# Shaping a nanobody to a DUF4174 domain

A glutamate on a helix of the target, a DUF4174 domain-containing protein from Paracoccaceae, began this study flanked by two arginines of a nanobody. Nearby lay a tyrosine, a hydrophobic strand and more acidic side chains. Every structure and binding outcome here was computed, and none was measured experimentally.

Target: MLRATLIALIAATALPATAQEVLDEYLWQARPIVLFANSPNDPRLVQQLDMLTQAERDLEERDVVIIVDTDDESDLRTEFRPQDFQFLLIGKDGQVQYRRPDPVPVRELVRVIDRMPLRRQEMGRN

Starting nanobody: QVQLVESGGGLVQAEGSLRLSCLVSGDTISLKPVGWYRQAPGKQREFVARIFSERITEYADSVRGRFTISKDNSKKTLYLQMGSLQPEDTAVYYCRLLNARSYWGQGTQVTVSS

In silico complex, binder last:
């Protein structure tokens, strides 16, 4: 009985990380793309990943990183509450800058990123 | 199925050098943060170095100037060049791939003798 009480107290103090804590590692370093899908086999997820991997250099130049989340209990899903397939682009400032329920062409992604104030500053520094 | 396999650990004398490698299978390391952590006996796992791209790297203060992180996307391999090794660098070194969750290797032992 006493041992069970101590175990319960220890478990109550070990809380899982929030979505903010997961994303903080990227803050001011990178522009995460979060791809939500209910299955790793979702055709929209597969299509989106094919598009992104074919544009590796363009995305790397823009400090893009890809997060694939097919875990229906993840902290990111609790925060963003995707219903099905979802594309999110998060800026270096940690703000959601672009969100769509369908695959996004790379050309559109590049245009969105290149209009961001920090990205324009990065390009102007030559 | 994502797997990470470290190699290159071993016994080295103080002031020596070692190069660690981490082979990633089941995923690409392009467009994904990859890094090194270490854990000495009785201590918490601590950050060593992380690479987002050739332009963006981060180091713990304790290793800055002595360690160099790099990666080869085509070989799916992460590297850690360790120089000026000291006994306090003795630890198990783990590579990490960050996605919606972290993927970890099993670790490679580095032992620095005085």
């Amino acid at each position: 009985m006493l041992r069970a009480t101590l175990i319960a107290l220890i478990a109550a103090t070990a809380l899982p990380a929030t979505a903010q804590e997961v994303l903080d590692e990227y803050l001011w370093q990178a522009r995460p793309i979060v791809l939500f899908a209910n299955s790793p086999n979702d055709p929209r997820l597969v299509q989106q990943l094919d598009m992104l991997t074919q544009a590796e250099r363009d995305l790397e130049e823009r400090d893009v990183v890809i997060i694939v989340d097919t875990d229906d209990e993840s902290d990111l899903r609790t925060e963003f509450r995707p219903q099905d397939f979802q594309f999110l682009l998060i800026g270096k400032d940690g703000q959601v800058q672009y969100r769509r329920p369908d695959p996004v062409p790379v050309r559109e992604l590049v245009r969105v990123i290149d209009r961001m104030p920090l990205r324009r500053q990065e390009m102007g520094r030559n | 199925q994502v797997q990470l396999v470290e190699s290159g650990g071993g016994l080295v004398q103080a002031e020596g050098s070692l190069r660690l490698s981490c082979l990633v299978s089941g995923d690409t390391i392009s467009l994904k943060p990859v890094g090194w952590y270490r854990q000495a006996p009785g201590k918490q796992r601590e950050f060593v170095a992380r690479i987002f791209s050739e332009r963006i790297t981060e180091y713990a203060d304790s290793v800055r100037g002595r360690f160099t992180i790099s990666k080869d996307n085509s070989k799916k391999t992460l590297y850690l060049q360790m120089g000026s090794l000291q006994p306090e660098d003795t630890a198990v070194y783990y590579c990490r791939l960050l996605n919606a969750r972290s993927y970890w290797g099993q670790g490679t032992q580095v032992t620095v003798s005085s």

Residues are numbered sequentially along each chain, without an antibody numbering scheme. In each round, a script made two substitutions in the incumbent, the best design so far. Substituted residues always belong to the nanobody, and their contact partners to the target.

## Round 1

Lys32 to Trp replaced a CDR1 residue that grazed Ile66, while Asn99 to Val removed a CDR3 hydrogen bond to the Val68 backbone. The result was a large predicted loss, with no reliable placement on the target. Valine's lack of a polar side chain or tryptophan's bulk could have been responsible.

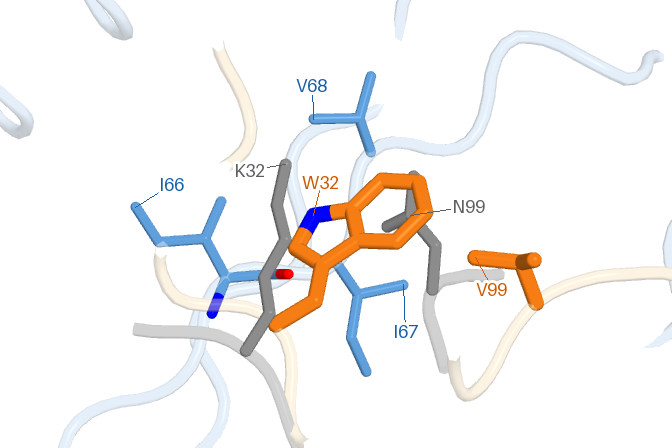
Asn99 to Val and Lys32 to Trp are overlaid on the incumbent's pose by target Ile66, Ile67 and Val68, with old side chains gray, new ones orange and target residues blue. Here and below, any dashes link polar atoms that lie close in one sampled model; some don't hold up in repeat predictions, and the text doesn't count them.

## Round 2

Leu31 to Phe was paired with Arg96 to Lys. The CDR1 leucine had nestled among Glu56, Leu59, Glu60 and Ile66, sharing a backbone hydrogen bond with Ile66; the CDR3 arginine had formed a salt bridge with Glu25. The variant was predicted to bind far worse, and its position was uncertain. Both substitutions preserved chemical character, so shape or reach may have mattered.

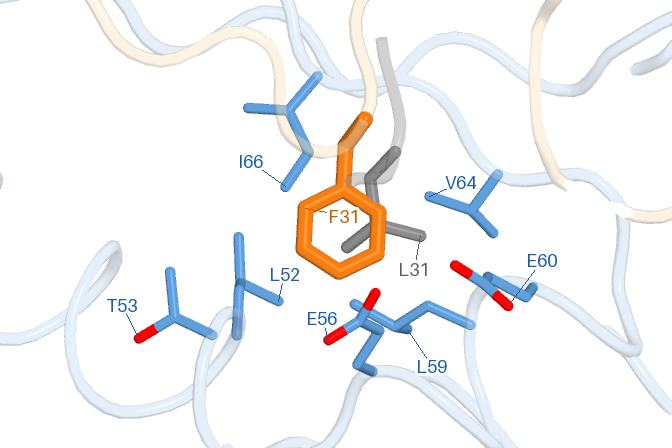
Leu31 to Phe is shown among target Glu56, Leu59, Glu60 and Ile66.

## Round 3

Ser30 to Asp altered a hydrogen-bond partner of Glu56, and Leu98 to Gln a side chain resting against Glu25 and Tyr26. This was a much poorer predicted binder, without a dependable pose. Aspartate may have repelled Glu56, while glutamine offered the tyrosine less nonpolar surface.

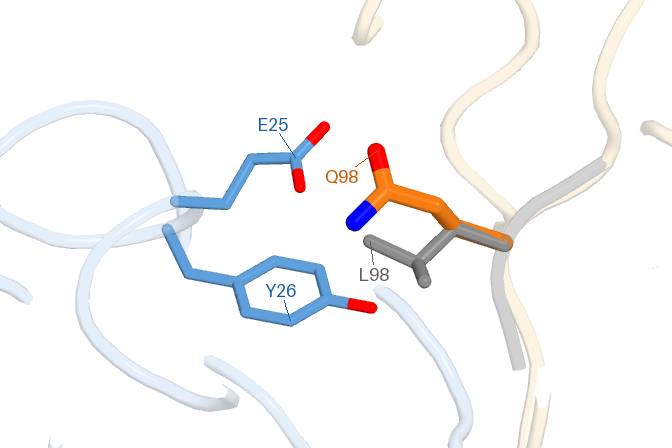
Leu98 to Gln is overlaid on the incumbent's pose beside target Glu25 and Tyr26.

## Round 4

Ser30 to Thr and Asn99 to Tyr revisited the hydrogen bonds to Glu56 and the Val68 backbone. A predicted loss followed. The new residues touched the same partners but made neither bond, and binder Leu98 drew away from Glu25 and Tyr26. Simple contact apparently compensated poorly for well-aligned polar groups.

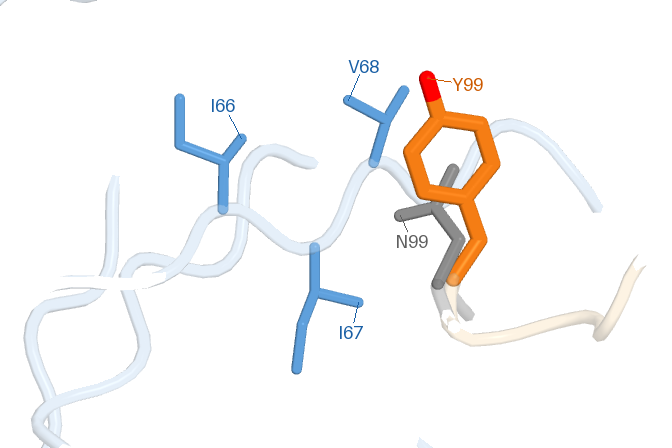
Asn99 to Tyr appears alongside target Ile66, Ile67 and Val68.

## Round 5

Phe52 to Ile shrank a CDR2 side chain lying against Tyr26, Gln29 and Ala30. Leu98 to Lys placed a charge where leucine had met Glu25 and Tyr26. The pair brought a predicted gain and became the incumbent.

Ile52 touched Val65, a contact that binder Pro33 gave up. Lys98 formed a salt bridge with Glu25 and a hydrogen bond to the Val22 backbone. A long, positive side chain plausibly suited this acidic helix, although the improved outcome belonged to both substitutions.

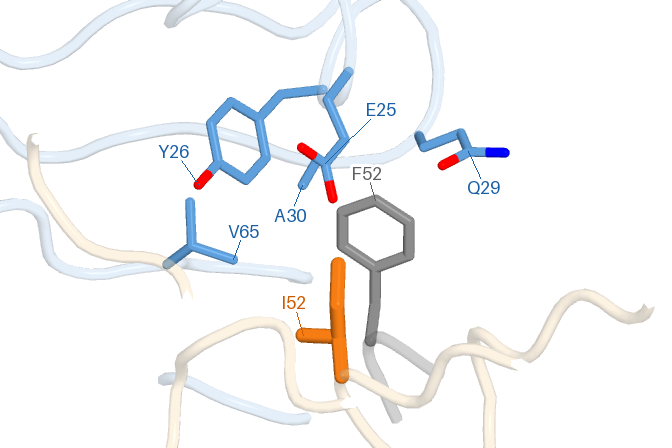
Phe52 to Ile is drawn with target Tyr26, Gln29, Ala30 and Val65.

## Round 6

Ser30 to Gln lengthened the partner of Glu56, and Arg55 to Lys changed a CDR2 residue that bridged to Asp63. The design was predicted to bind worse. Gln30 hydrogen-bonded to both Glu56 and the Thr53 backbone, but Lys55 merely leaned on Glu60, and binder Ile56 also left Asp63. Losing hold of Asp63 may have outweighed the extra bond.

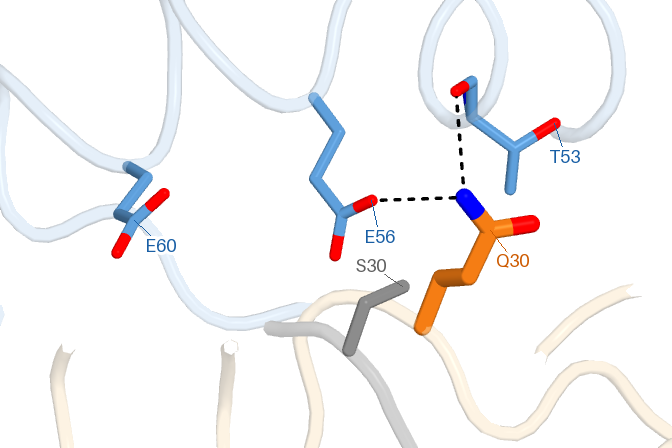
Ser30 to Gln is shown near target Thr53, Glu56 and Glu60.

## Round 7

Leu31 to Gly deleted the side chain seated against Leu59, Glu60 and Ile66. Ile56 to Asp changed a CDR2 residue touching Gln29 and Asp63. The predicted loss was large, and no trustworthy complex emerged. Glycine probably left a cavity, while aspartate would have faced a like charge.

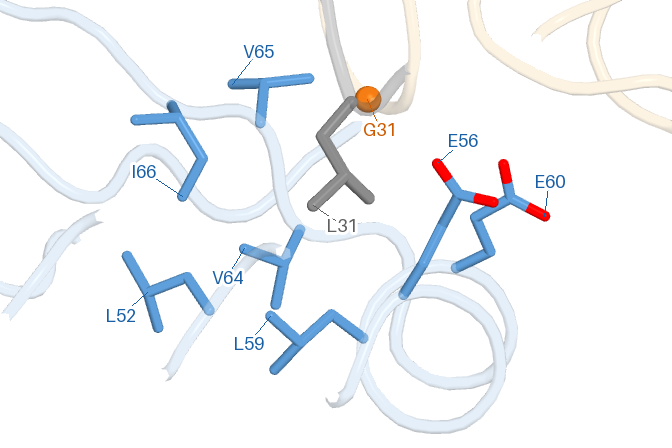
Leu31 to Gly is overlaid on the incumbent's pose among target Leu59, Glu60 and Ile66.

## Round 8

Leu31 to Trp enlarged the residue beside Leu59 and Ile66, while Arg96 to Ser removed a salt bridge to Glu25. Binding was predicted to be far worse, with the pose unresolved. Crowding by the indole ring, the missing charge, or both could explain this.

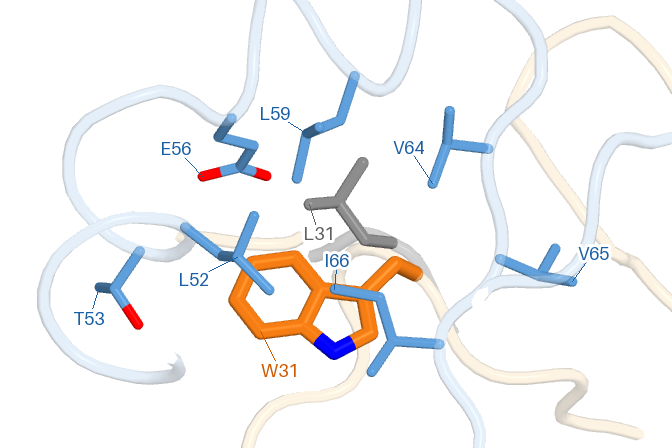
Leu31 to Trp appears with target Glu56, Leu59, Val65 and Ile66.

## Round 9

Lys32 to Tyr changed the residue skimming Ile66, and Lys98 to Asn replaced the link to Glu25 and the Val22 backbone. A much poorer predicted binder resulted. The nanobody shifted, with Tyr32 against Leu49, Thr53 and Ile66, and Asn98 making no lasting contact. Binder Pro33 left Tyr26, and binder Ile52 left Val65. The ring may have drawn the nanobody aside once lysine no longer tethered CDR3.

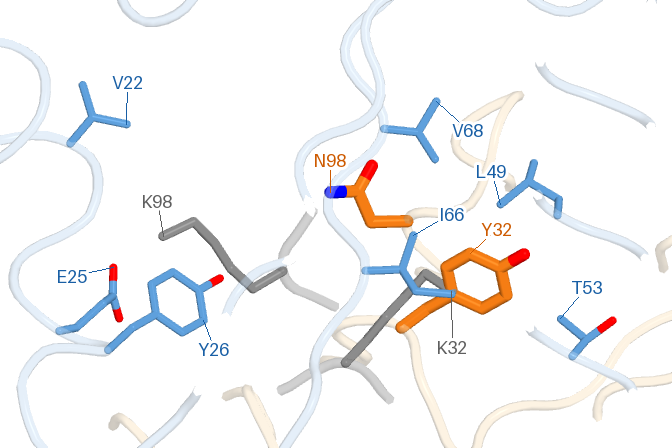
Lys32 to Tyr and Lys98 to Asn are shown with target Val22, Glu25, Leu49, Thr53 and Ile66.

## Round 10

Ile52 to Leu reshaped the contact with Val65, and Arg96 to Ser again removed a partner of Glu25. This gave a predicted loss. Leu52 turned to Tyr26, Ser96 made no stable contact, and binder Lys98 lost its bond to Val22. A new backbone hydrogen bond between binder Ala100 and target Val68 apparently could not make up the difference.

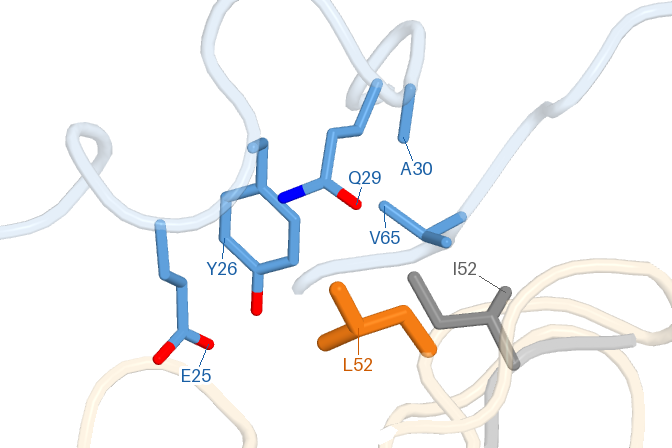
Ile52 to Leu is drawn beside target Tyr26 and Val65.

## Round 11

Glu58 to Tyr altered a CDR2 residue brushing Gln29, and Ala100 to Ile enlarged the CDR3 residue against Asp69. The variant was a poorer predicted binder. Tyr58 bonded to the Glu25 backbone, and Ile100 extended to Ser74 and Leu76. However, binder Arg96 lost its salt bridge and binder Lys98 its bond to Val22, suggesting that peripheral contacts came at the expense of central ones.

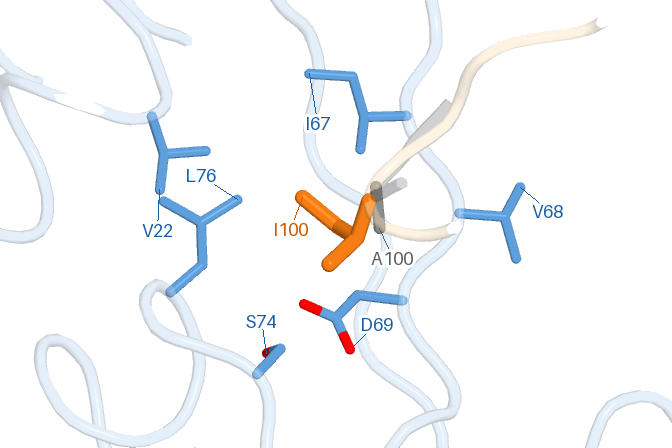
Ala100 to Ile is shown near target Asp69, Ser74 and Leu76.

## Round 12

Arg50 to Lys and Arg55 to Lys changed the CDR2 partners of Glu25 and Asp63, respectively. Predicted binding was essentially unchanged, and the incumbent stayed. Both salt bridges survived, and Lys55 also bonded to the Glu61 backbone. Lysine could thus reach Asp63, hinting that its failure to do so in round 6 depended on the accompanying substitution.

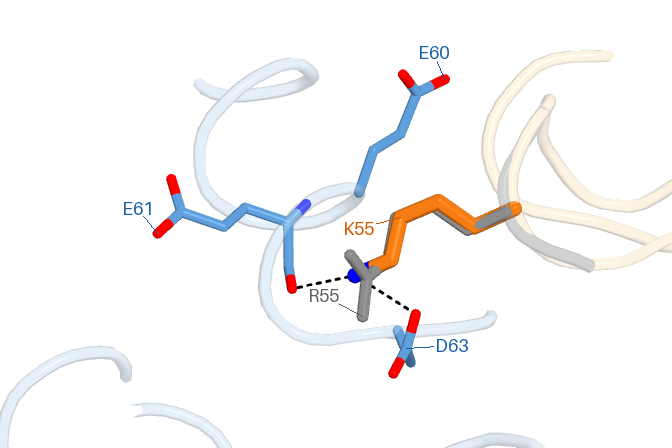
Arg55 to Lys appears with target Glu60, Glu61 and Asp63.

## Round 13

Leu31 to Tyr put a polar ring where leucine had met Leu59, Glu60 and Ile66, and Ala100 to Val added bulk beside Asp69. The design was predicted to bind far worse and could not be placed with confidence. Like the earlier rings at position 31, tyrosine may have fitted badly, though valine could have contributed.

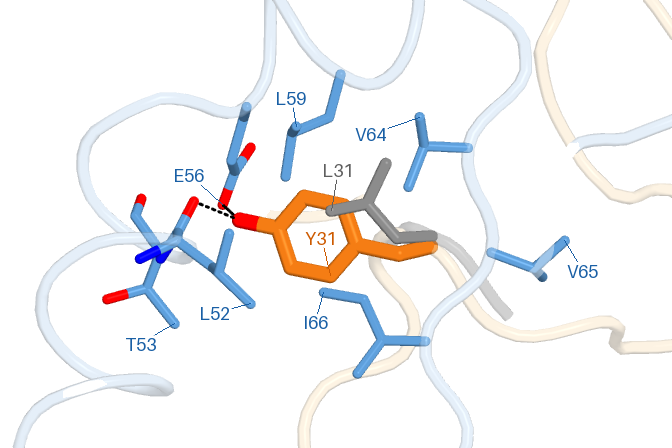
Leu31 to Tyr is drawn among target Glu56, Leu59, Val65 and Ile66.

## Round 14

Arg50 to Lys, at the salt bridge to Glu25, returned alongside Thr57 to Ile, at a CDR2 position with no steady target contact. This better predicted binder became the incumbent. Lys50 kept the bridge and added a hydrogen bond to Gln29, while Ile57 stayed off the target. Since Lys50 had also appeared in the neutral round 12, isoleucine may have helped indirectly by favoring an extended backbone.

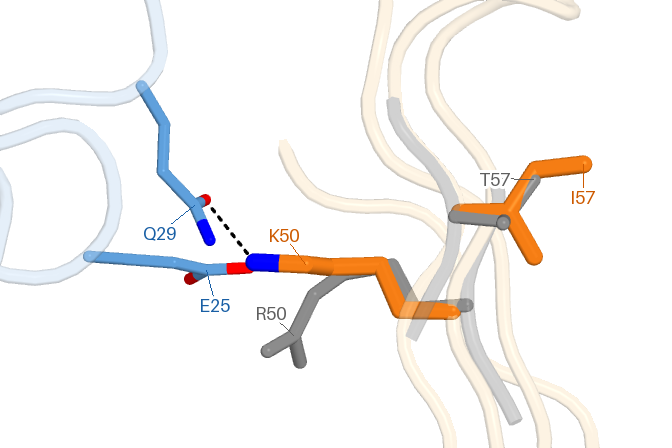
Arg50 to Lys and Thr57 to Ile are shown with target Glu25 and Gln29.

## Round 15

Lys50 to Arg reversed the substitution facing Glu25 and Gln29, and Ile52 to Val shortened the side chain then touching Tyr26 and Val65. A large predicted loss followed. Arg50 kept only the salt bridge, and Val52 only the Val65 contact; binder Arg96 lost Glu25, and binder Lys98 its bond to Val22. Arginine had served in earlier incumbents, so the smaller valine, or the combination, seemed the likelier cause.

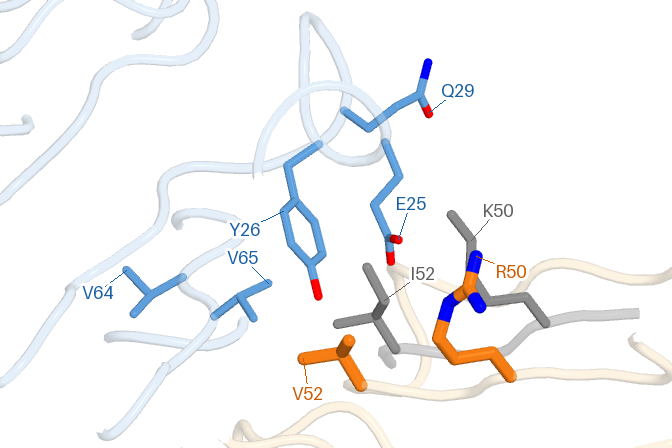
Ile52 to Val and Lys50 to Arg appear beside target Glu25, Tyr26, Gln29 and Val65.

## Round 16

Ile29 to Leu changed a CDR1 residue with no persistent target contact, and Pro33 to Leu changed one resting on Tyr26. The variant was predicted to bind better and took over as incumbent. Leu29 remained off the target, but Leu33 reached both Glu25 and Tyr26. Binder Lys98 also met Tyr26, and binder Leu31 regained Glu56, although framework Asn73 lost its bond to that glutamate. Fuller burial of the tyrosine was a plausible, but not isolated, cause.

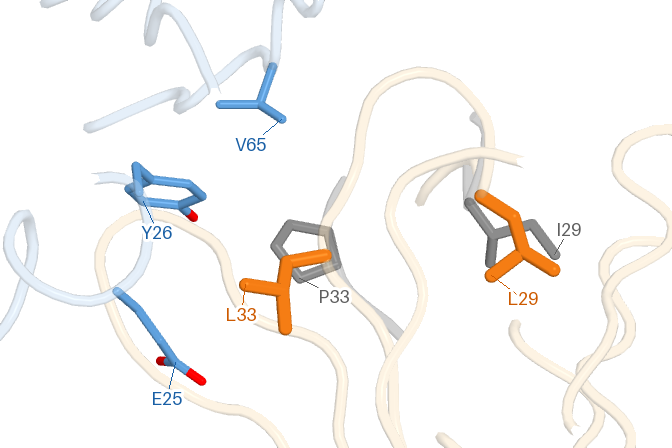
Pro33 to Leu and Ile29 to Leu are drawn with target Glu25, Tyr26 and Val65.

## Round 17

Ser53 to Gly removed a CDR2 side chain touching Glu60, and Ile56 to Gln changed the neighbor of Gln29 and Asp63. Predicted binding held about level, so the incumbent remained. Gly53 came just within reach of Val64 and Val65, and Gln56 kept the Gln29 contact. Binder Glu54 and Arg55 moved against Glu60, perhaps offsetting what was lost.

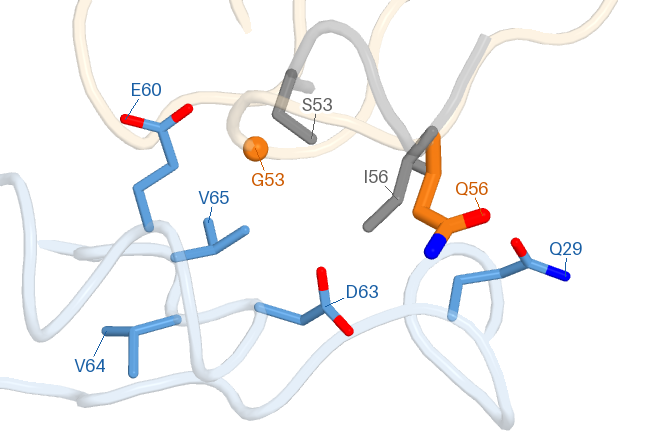
Ile56 to Gln and Ser53 to Gly are shown near target Gln29, Glu60, Asp63 and Val65.

## Round 18

Arg55 to Tyr replaced the partner of Asp63 and the Glu61 backbone, while Ala100 to Trp greatly enlarged the residue against Asp69. This was a far poorer predicted binder. The pose moved, leaving Tyr55 without a steady contact and Trp100 only skirting Val65. The lost salt bridge and the added bulk may both have unseated the nanobody.

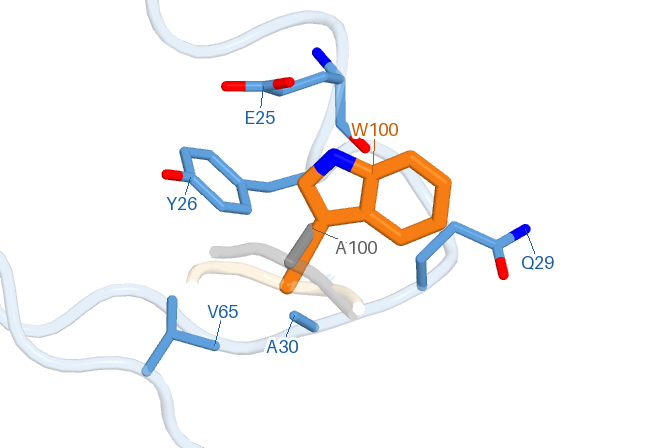
Ala100 to Trp is shown near target Tyr26 and Val65, with the incumbent overlaid on the new pose.

## Round 19

Leu31 to Phe, amid Glu56, Leu59, Glu60 and Ile66, came with Asn99 to Asp, at the hydrogen bond to Val68. The outcome was a predicted loss. Phe31 kept the backbone bond to Ile66 but traded Glu60 for Val65, while Asp99 retained its bond and touched Ile67. These contacts did not explain the loss, though added negative charge may have suited this acidic target poorly.

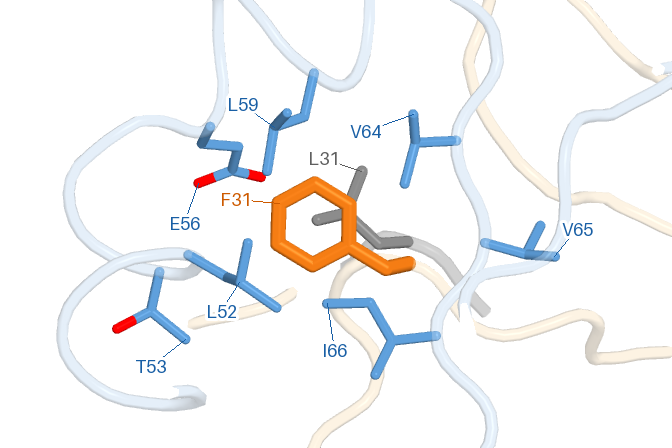
Leu31 to Phe appears among target Glu56, Leu59, Val65 and Ile66.

## What the target wants

The best design came from round 16. It carried Ile29 to Leu, Pro33 to Leu, Arg50 to Lys, Phe52 to Ile, Thr57 to Ile and Leu98 to Lys, and was a far better predicted binder than the start, with a confidently modelled interface.

Final nanobody: QVQLVESGGGLVQAEGSLRLSCLVSGDTLSLKLVGWYRQAPGKQREFVAKIISERIIEYADSVRGRFTISKDNSKKTLYLQMGSLQPEDTAVYYCRLKNARSYWGQGTQVTVSS

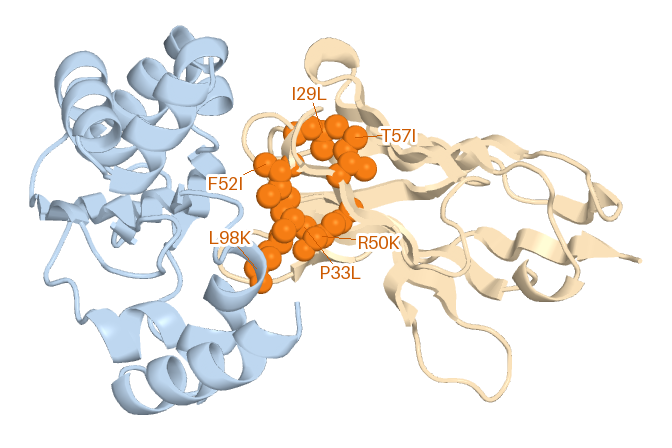
The final complex shows the target in pale blue and the nanobody in pale orange, with side chains that differ from the start as orange spheres.

Because substitutions came in pairs, each positional preference is an inference. The predictions favor long, positive side chains on the binder: Lys50, Arg96 and Lys98 around target Glu25, and arginine or lysine at position 55 facing target Asp63.

They also favor medium-sized aliphatic residues, with binder Leu31 against target Leu59 and Ile66, binder Leu33 on target Tyr26, and binder Ile52 on target Val65. At the margins, binder Ser30 and Asn99 supplied hydrogen bonds to target Glu56 and Val68, while binder Ala100 stayed small beside target Asp69.

On the binder, the predictions argue against glycine or rings at position 31, rings at 32, bulk at 100, and new acidic residues at 30, 56 or 99. Extra contacts at the rim brought no predicted gain when they came with a looser hold on the target's Glu25 or Asp63.